# A minibinder against MlaB: design review

The target was MlaB, a lipid asymmetry maintenance protein from Caedibacter taeniospiralis.

Target sequence, possibly a single domain of the protein: MSLSVKNPNNWRLSGDLTFATVMRVDAQLKTALKENAPIESLSIDLSNLEQIDSAGISLLLNTIHYCKLHNIKLKLVQLNSENAHQLIIIHGLGDIFSGFLATKIN

Starting 83-residue minibinder: MSKKKRRKVLRELAKMIEEAIEELKEEEEKGGLSEEAPEKIFKFLAKVMYEVDELRQKYPDDEEVKEVLRLLRKLARELLKRI

Modelled complex:
């Protein structure tokens, strides 16, 4: 599991986003937010995520919360996993995520 | 897991989620939140969403599972509503 900072406003997450990894990934994200201080907008590429479970969805929700709190316009791009979309729907979070995903969830 | 044990676990989860919602409302009433309060709720949410989803996979038609999912959605909305 790794976070890659291409530039201060465009990042990529790769690997597993699961109950076993979410606390470490959250720490990496918070460190990167402090070190890179994205101003106004942040795009996180999720195309290289491998496994994701409901704990992983909660991390994405926490990232949305942090960015809203700090007035960062967040985009979660290339969340291509059908499993991830189903988990968002199952938890009734479709409307919350729809404003942050490049692809709408129905 | 027996039906009796499942119901006990689900009722305990529901109670914990309701308490988390109330804690979040109390922190807002005190004039705002530190980063610590949202992080505590995040750790709780990650654990509970994981555990409820495990139960949902085993018991997809259980009405108490559906109720706990509804409460989790309410908690998530309360978290985001504060900003």
């Amino acid at each position: 599991m790794s976070l890659s900072v291409k530039n201060p406003n465009n990042w990529r997450l790769s690997g597993d986003l699961t109950f076993a990894t979410v606390m470490r990934v959250d720490a990496q994200l918070k460190t990167a937010l402090k070190e890179n201080a994205p101003i106004e907008s942040l795009s996180i590429d999720l195309s290289n995520l491998e496994q994701i479970d409901s704990a992983g969805i909660s991390l994405l929700l926490n990232t949305i919360h942090y960015c809203k709190l700090h007035n960062i316009k967040l985009k979660l791009v290339q969340l291509n996993s059908e499993n991830a979309h189903q988990l968002i729907i199952i938890h009734g979070l479709g409307d919350i995520f729809s404003g942050f995903l490049a692809t709408k969830i129905n | 897991m027996s039906k009796k044990k499942r119901r006990k676990v689900l009722r305990e989860l529901a109670k914990m989620i309701e308490e988390a919602i109330e804690e979040l409302k109390e922190e807002e009433e005190k004039g705002g939140l530190s980063e610590e309060a949202p992080e505590k709720i995040f750790k709780f949410l990650a654990k509970v969403m994981y555990e409820v989803d495990e139960l949902r996979q085993k018991y997809p038609d259980d009405e108490e599972v559906k109720e706990v999912l509804r409460l989790l959605r309410k908690l998530a909305r309360e978290l985001l509503k504060r900003i």

The site was mostly helical. Target residues S54 to L69 ran through its middle, flanked by F19, M23 and D26 and by the stretch from L87 to I96. The binder met this surface with helices 2 and 3 and its C-terminal residue.

All structures and binding changes here were computed, not measured. Each trial applied one or two swaps to the template, meaning the best binder design up to that point.

## The central helix and the binder's C-terminus

Trial 1 made L45M in helix 2, where leucine had rested on target S58. After this swap, the binder was predicted to bind tighter, and it became the template. Methionine contacted target L61 instead, probably because its flexible, unbranched chain could reach that hydrophobic partner.

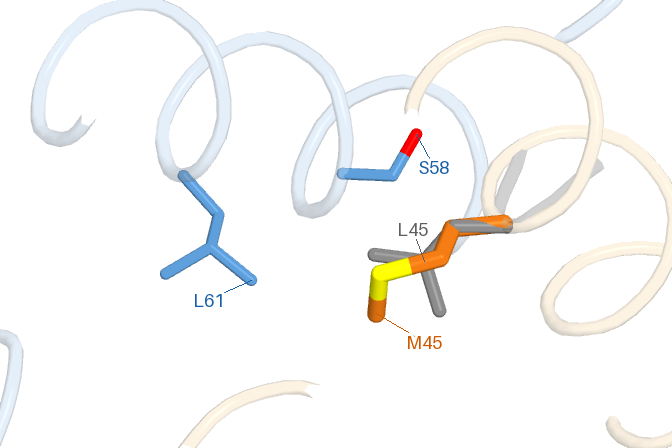
L45M beside target S58 and L61, with the old side chain gray, the new one orange and target residues blue. In every panel, a dashed line is a polar contact in that particular model; only those that persist from model to model count as bonds in the text.

Trial 2 made I83N at the C-terminus, where isoleucine had touched target H65, K68 and L69. Predicted binding stayed about level, and I83 was retained. Asparagine kept only the K68 and L69 contacts, but a new hydrogen bond from the backbone of binder L80 to target K68 may have compensated.

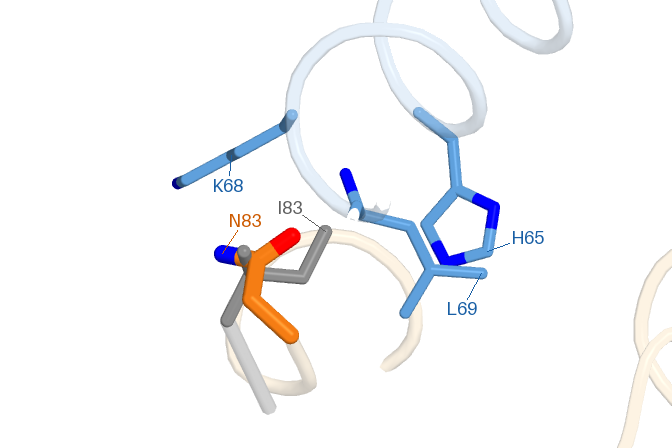
I83N beside target H65, K68 and L69.

Trial 3 made M45I, replacing the methionine that lay against target L61. The binder was now expected to bind far less readily, so M45 stayed. No reliable bound arrangement emerged, leaving no contacts to interpret. Unlike leucine and methionine, isoleucine branches next to the backbone, which may have fitted badly here.

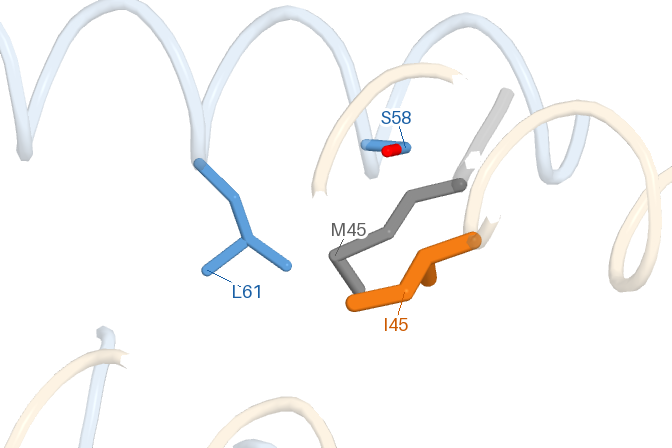
M45I with target S58 and L61.

## The F19 flank and the H65 end

Trial 4 made A46N in helix 2, where alanine had only grazed target F19, V22, M23, A55 and S58. The swap hindered predicted binding and was dropped. Asparagine made no firmer contact, while binder F42 lost target M23 and binder M45 lost target L61. A larger, polar group probably suited this mostly nonpolar space poorly.

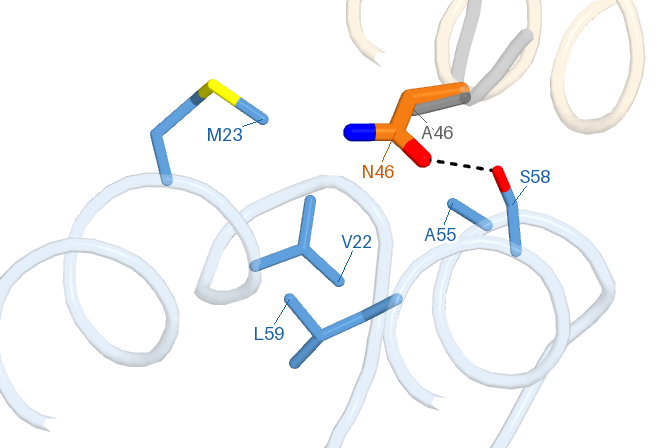
A46N among target V22, M23, A55, S58 and L59.

Trial 5 made P38I + Y50R in helix 2, where proline had touched target H65 and tyrosine target F19. After these swaps, the modelled binder bound far more loosely, and neither was kept. Both new residues held the same partners, but the binder shifted, and its F42 left target M23, D26 and S58. The effects of the two swaps could not be separated.

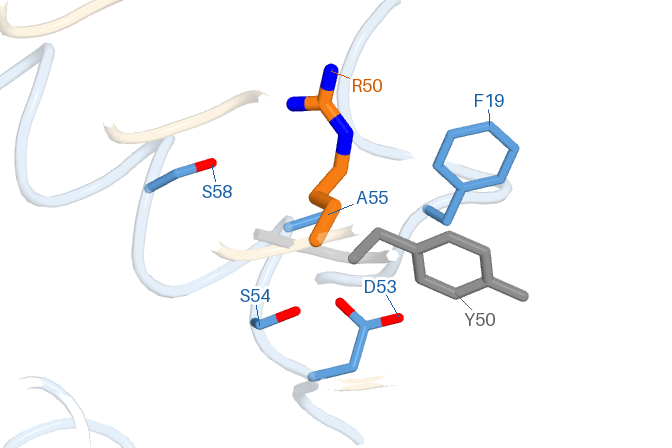
Y50R near target F19, D53, S54, A55 and S58.

Trial 6 made A46V, again replacing the alanine that brushed the target's F19 flank. Computed binding went down, and A46 remained. Valine did press against target F19 and V22, but with both polar and nonpolar replacements faring worse, size was the likely problem.

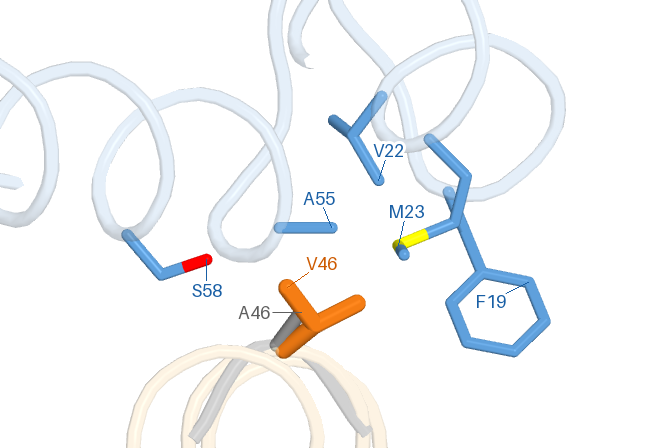
A46V among target F19, V22, M23, A55 and S58.

Trial 7 made I83V, shortening the isoleucine on target H65, K68 and L69. The binder was now predicted to bind more readily and became the template. Valine kept those partners, and binder E39 gained a hydrogen bond to target N62. A smaller, still nonpolar end may have seated better, though the local contacts did not explain the gain.

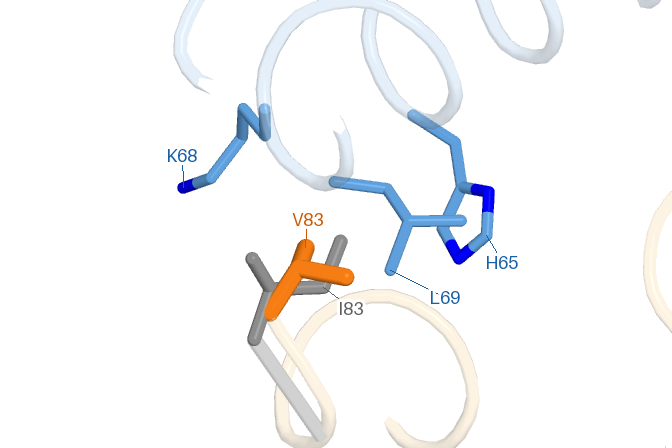
I83V beside target H65, K68 and L69.

Trial 8 made Y50W + R56W in helix 2, where tyrosine had met target F19 and arginine target I90. For this binder, the pair was about neutral in predicted binding and was not kept. Both tryptophans held those contacts, and binder W56 added target L87. Binder D53 gained a hydrogen bond to the target S54 backbone but neared the like-charged target D53, so gains and repulsion may have cancelled.

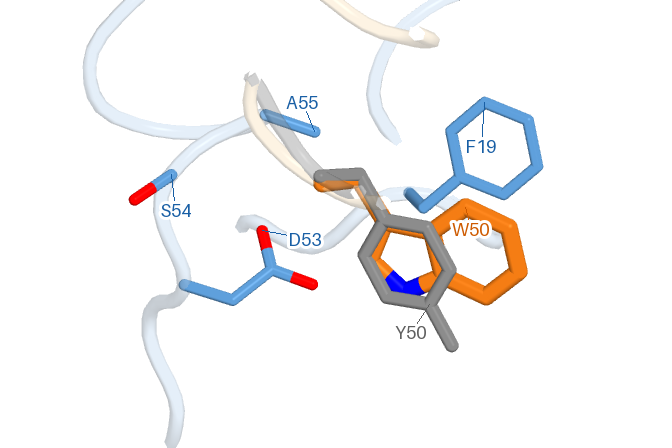
Y50W near target F19, D53, S54 and A55.

## Helix 3 and the surface from L61 to I96

Trial 9 made P38Q + L80F. Proline had touched target H65, and the helix 3 leucine target H65 and I96. After these swaps, tighter binding was predicted, and both entered the template. Glutamine met target L69, while phenylalanine spanned target L61, I64, H65, K68 and I96. Binder E35 also gained a salt bridge to target K34. The ring plausibly filled a hydrophobic patch more fully, although neither swap was tested alone.

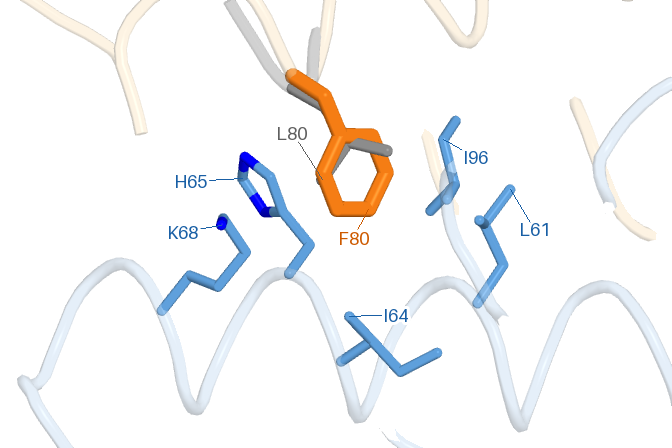
L80F against target L61, I64, H65, K68 and I96.

Trial 10 made R73Q in helix 3, where arginine had lain against target loop residue G92. Modelled binding held roughly steady, and R73 stayed. Glutamine made the same contact, suggesting that the positive charge added little.

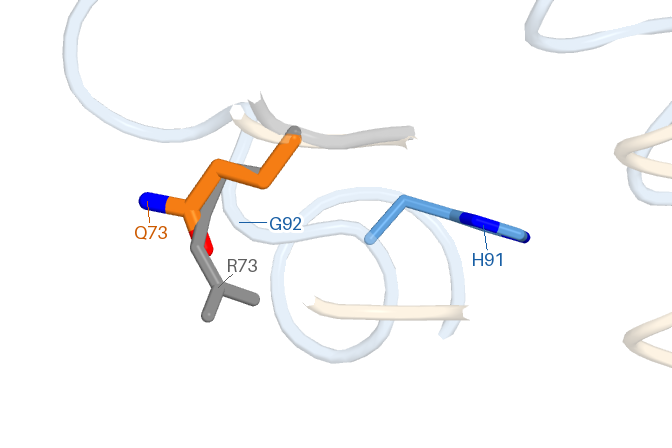
R73Q beside target H91 and G92.

Trial 11 made Q38A + L79F. Glutamine had touched target L69, and leucine had met target H65 through packing and a backbone hydrogen bond. The binder was now expected to bind less readily, and the pair was discarded. Alanine made scant contact, while phenylalanine reached target L61, N62 and H65 without that hydrogen bond. Binder M45 lost target L61, perhaps crowded by the ring, but either swap could have caused the decline.

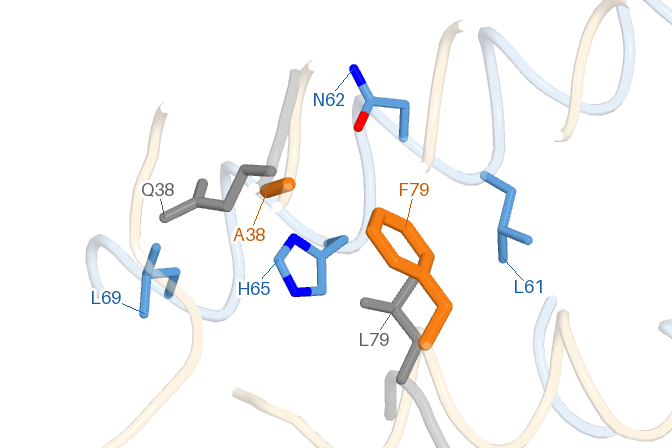
Q38A + L79F with target L61, N62, H65 and L69.

Trial 12 made A76T in helix 3, where alanine had skimmed target L61, L93 and I96. The swap was essentially neutral for computed binding and was left out. Threonine settled on target L61 and L93 as binder M45 lost its L61 contact, possibly an even trade.

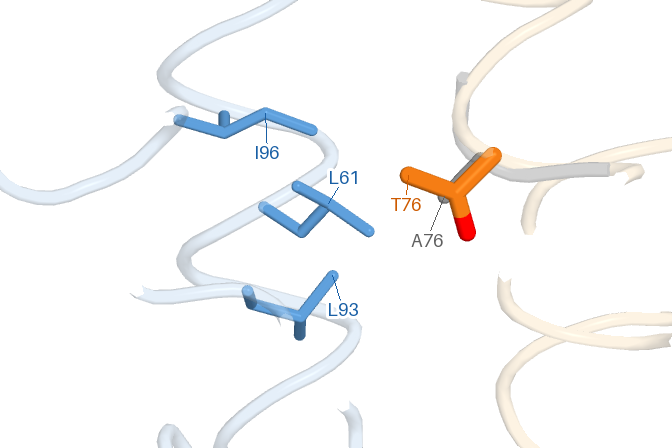
A76T near target L61, L93 and I96.

Trial 13 made F80N, removing the ring that covered target L61, I64, H65, K68 and I96. After this swap, far looser binding was predicted, so F80 stayed. Asparagine retained only target I96, and binder E35, M45 and L79 also lost interactions. A small amide probably could not replace the ring's broad nonpolar surface.

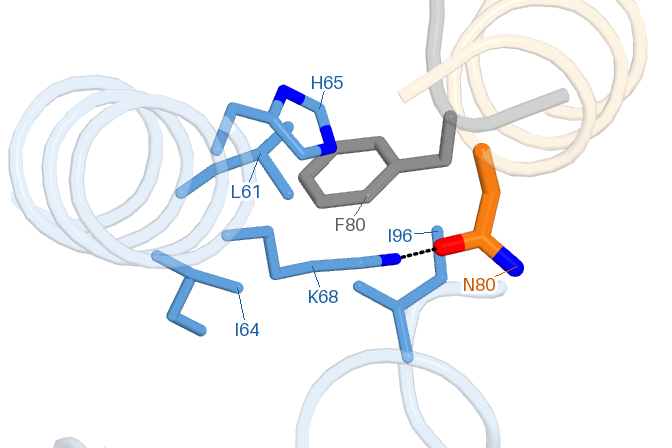
F80N against target L61, I64, H65, K68 and I96.

## Along the central helix and out to the rim

Trial 14 made D53N + A76V. The binder's helix 2 aspartate had hydrogen-bonded to target S54, and alanine had lightly touched target L61, L93 and I96. Predicted binding hardly moved, and the template stood. Asparagine lost the hydrogen bond, valine engaged target L61 and L93, and binder M45 again lost target L61. The swaps may have offset each other, or each mattered little.

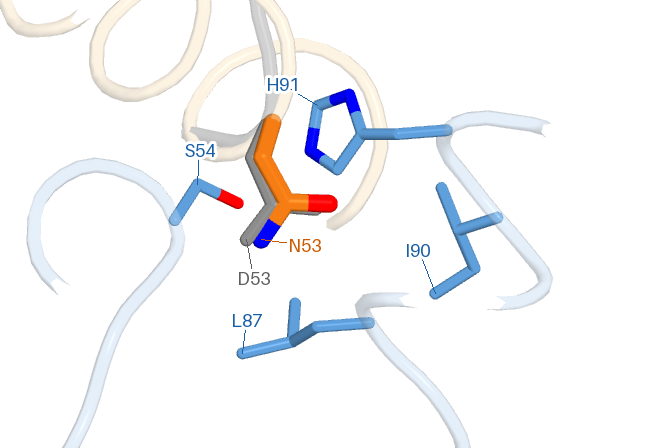
Binder D53N near target S54, L87, I90 and H91.

Trial 15 made Q38M + F42R. Glutamine had touched target L69, and the helix 2 phenylalanine had nestled among target M23, D26, S58, L59 and N62. The modelled binder now bound far less readily, and both swaps were dropped. The binder shifted, methionine found no stable partner, and arginine turned to hydrogen-bond with target H65. Vacating the ring's pocket was the likeliest cause, though F42R was not tested alone.

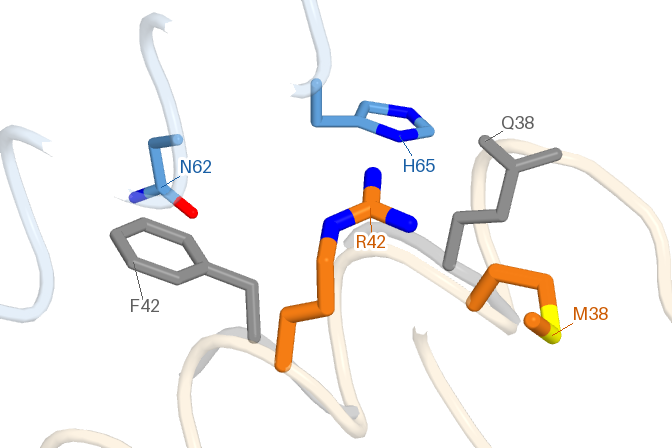
Q38M + F42R near target N62 and H65, with the old binder overlaid on the new pose.

Trial 16 made L79V in helix 3, where leucine had leaned on target H65 and formed a backbone hydrogen bond to it. For this binder, the swap hindered predicted binding, so L79 remained. Valine still touched H65, but that hydrogen bond and binder E35's salt bridge disappeared. Its shorter reach and lower helix propensity may have unsettled the helix end.

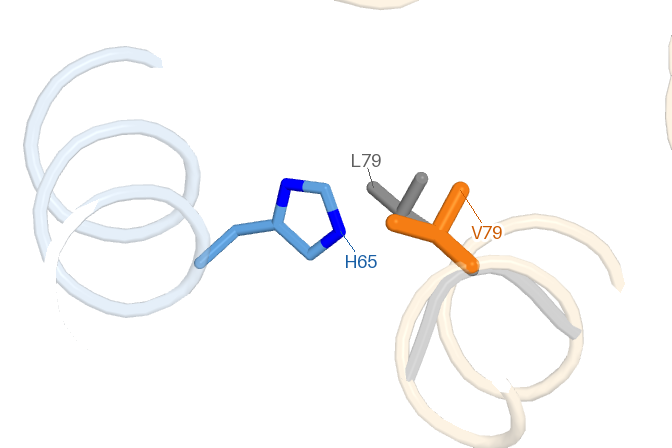
L79V beside target H65.

Trial 17 made E35L in helix 2, where glutamate had formed the salt bridge with target K34. After this swap, the binder was expected to bind much as before, and E35 stayed. Leucine found no lasting contact, and binder Q38 lost target L69, suggesting that neither rim interaction contributed much.

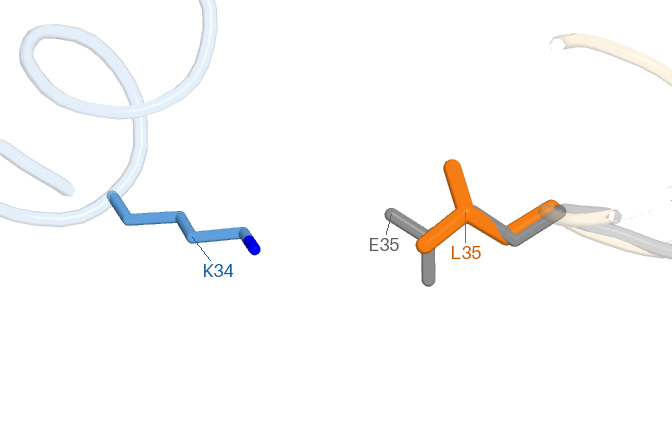
E35L near target K34.

## The whole interface

The best design carried P38Q + L45M + L80F + I83V. It was predicted to bind far better than the start, with a confidently modelled interface.

Final sequence: MSKKKRRKVLRELAKMIEEAIEELKEEEEKGGLSEEAQEKIFKFMAKVMYEVDELRQKYPDDEEVKEVLRLLRKLARELFKRV

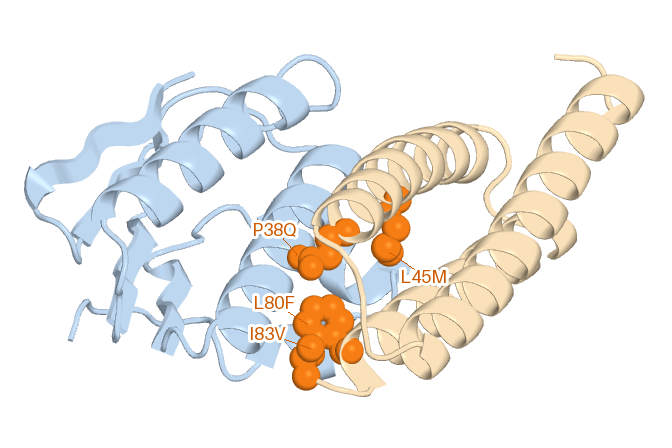
The final complex, with the target pale blue, the binder pale orange and side chains differing from the start as orange spheres.

The predictions favored two aromatic anchors on the binder: F42 between target M23 and the central helix, and F80 across target L61, I64, H65, K68 and I96. Designs placing a charged or polar residue at these positions fared far worse. Binder M49 also sat centrally, on target S54, I57, S58 and H91, but was never varied.

Around the anchors, the predictions favored fit over bulk: flexible methionine at binder position 45, small alanine at 46, leucine at 79 and compact valine at 83. The swaps tried at binder positions 35, 73 and 76 made little difference. The choices to avoid for predicted binding were isoleucine at 45, larger residues at 46, valine at 79, and any change that pulled either aromatic anchor from its patch.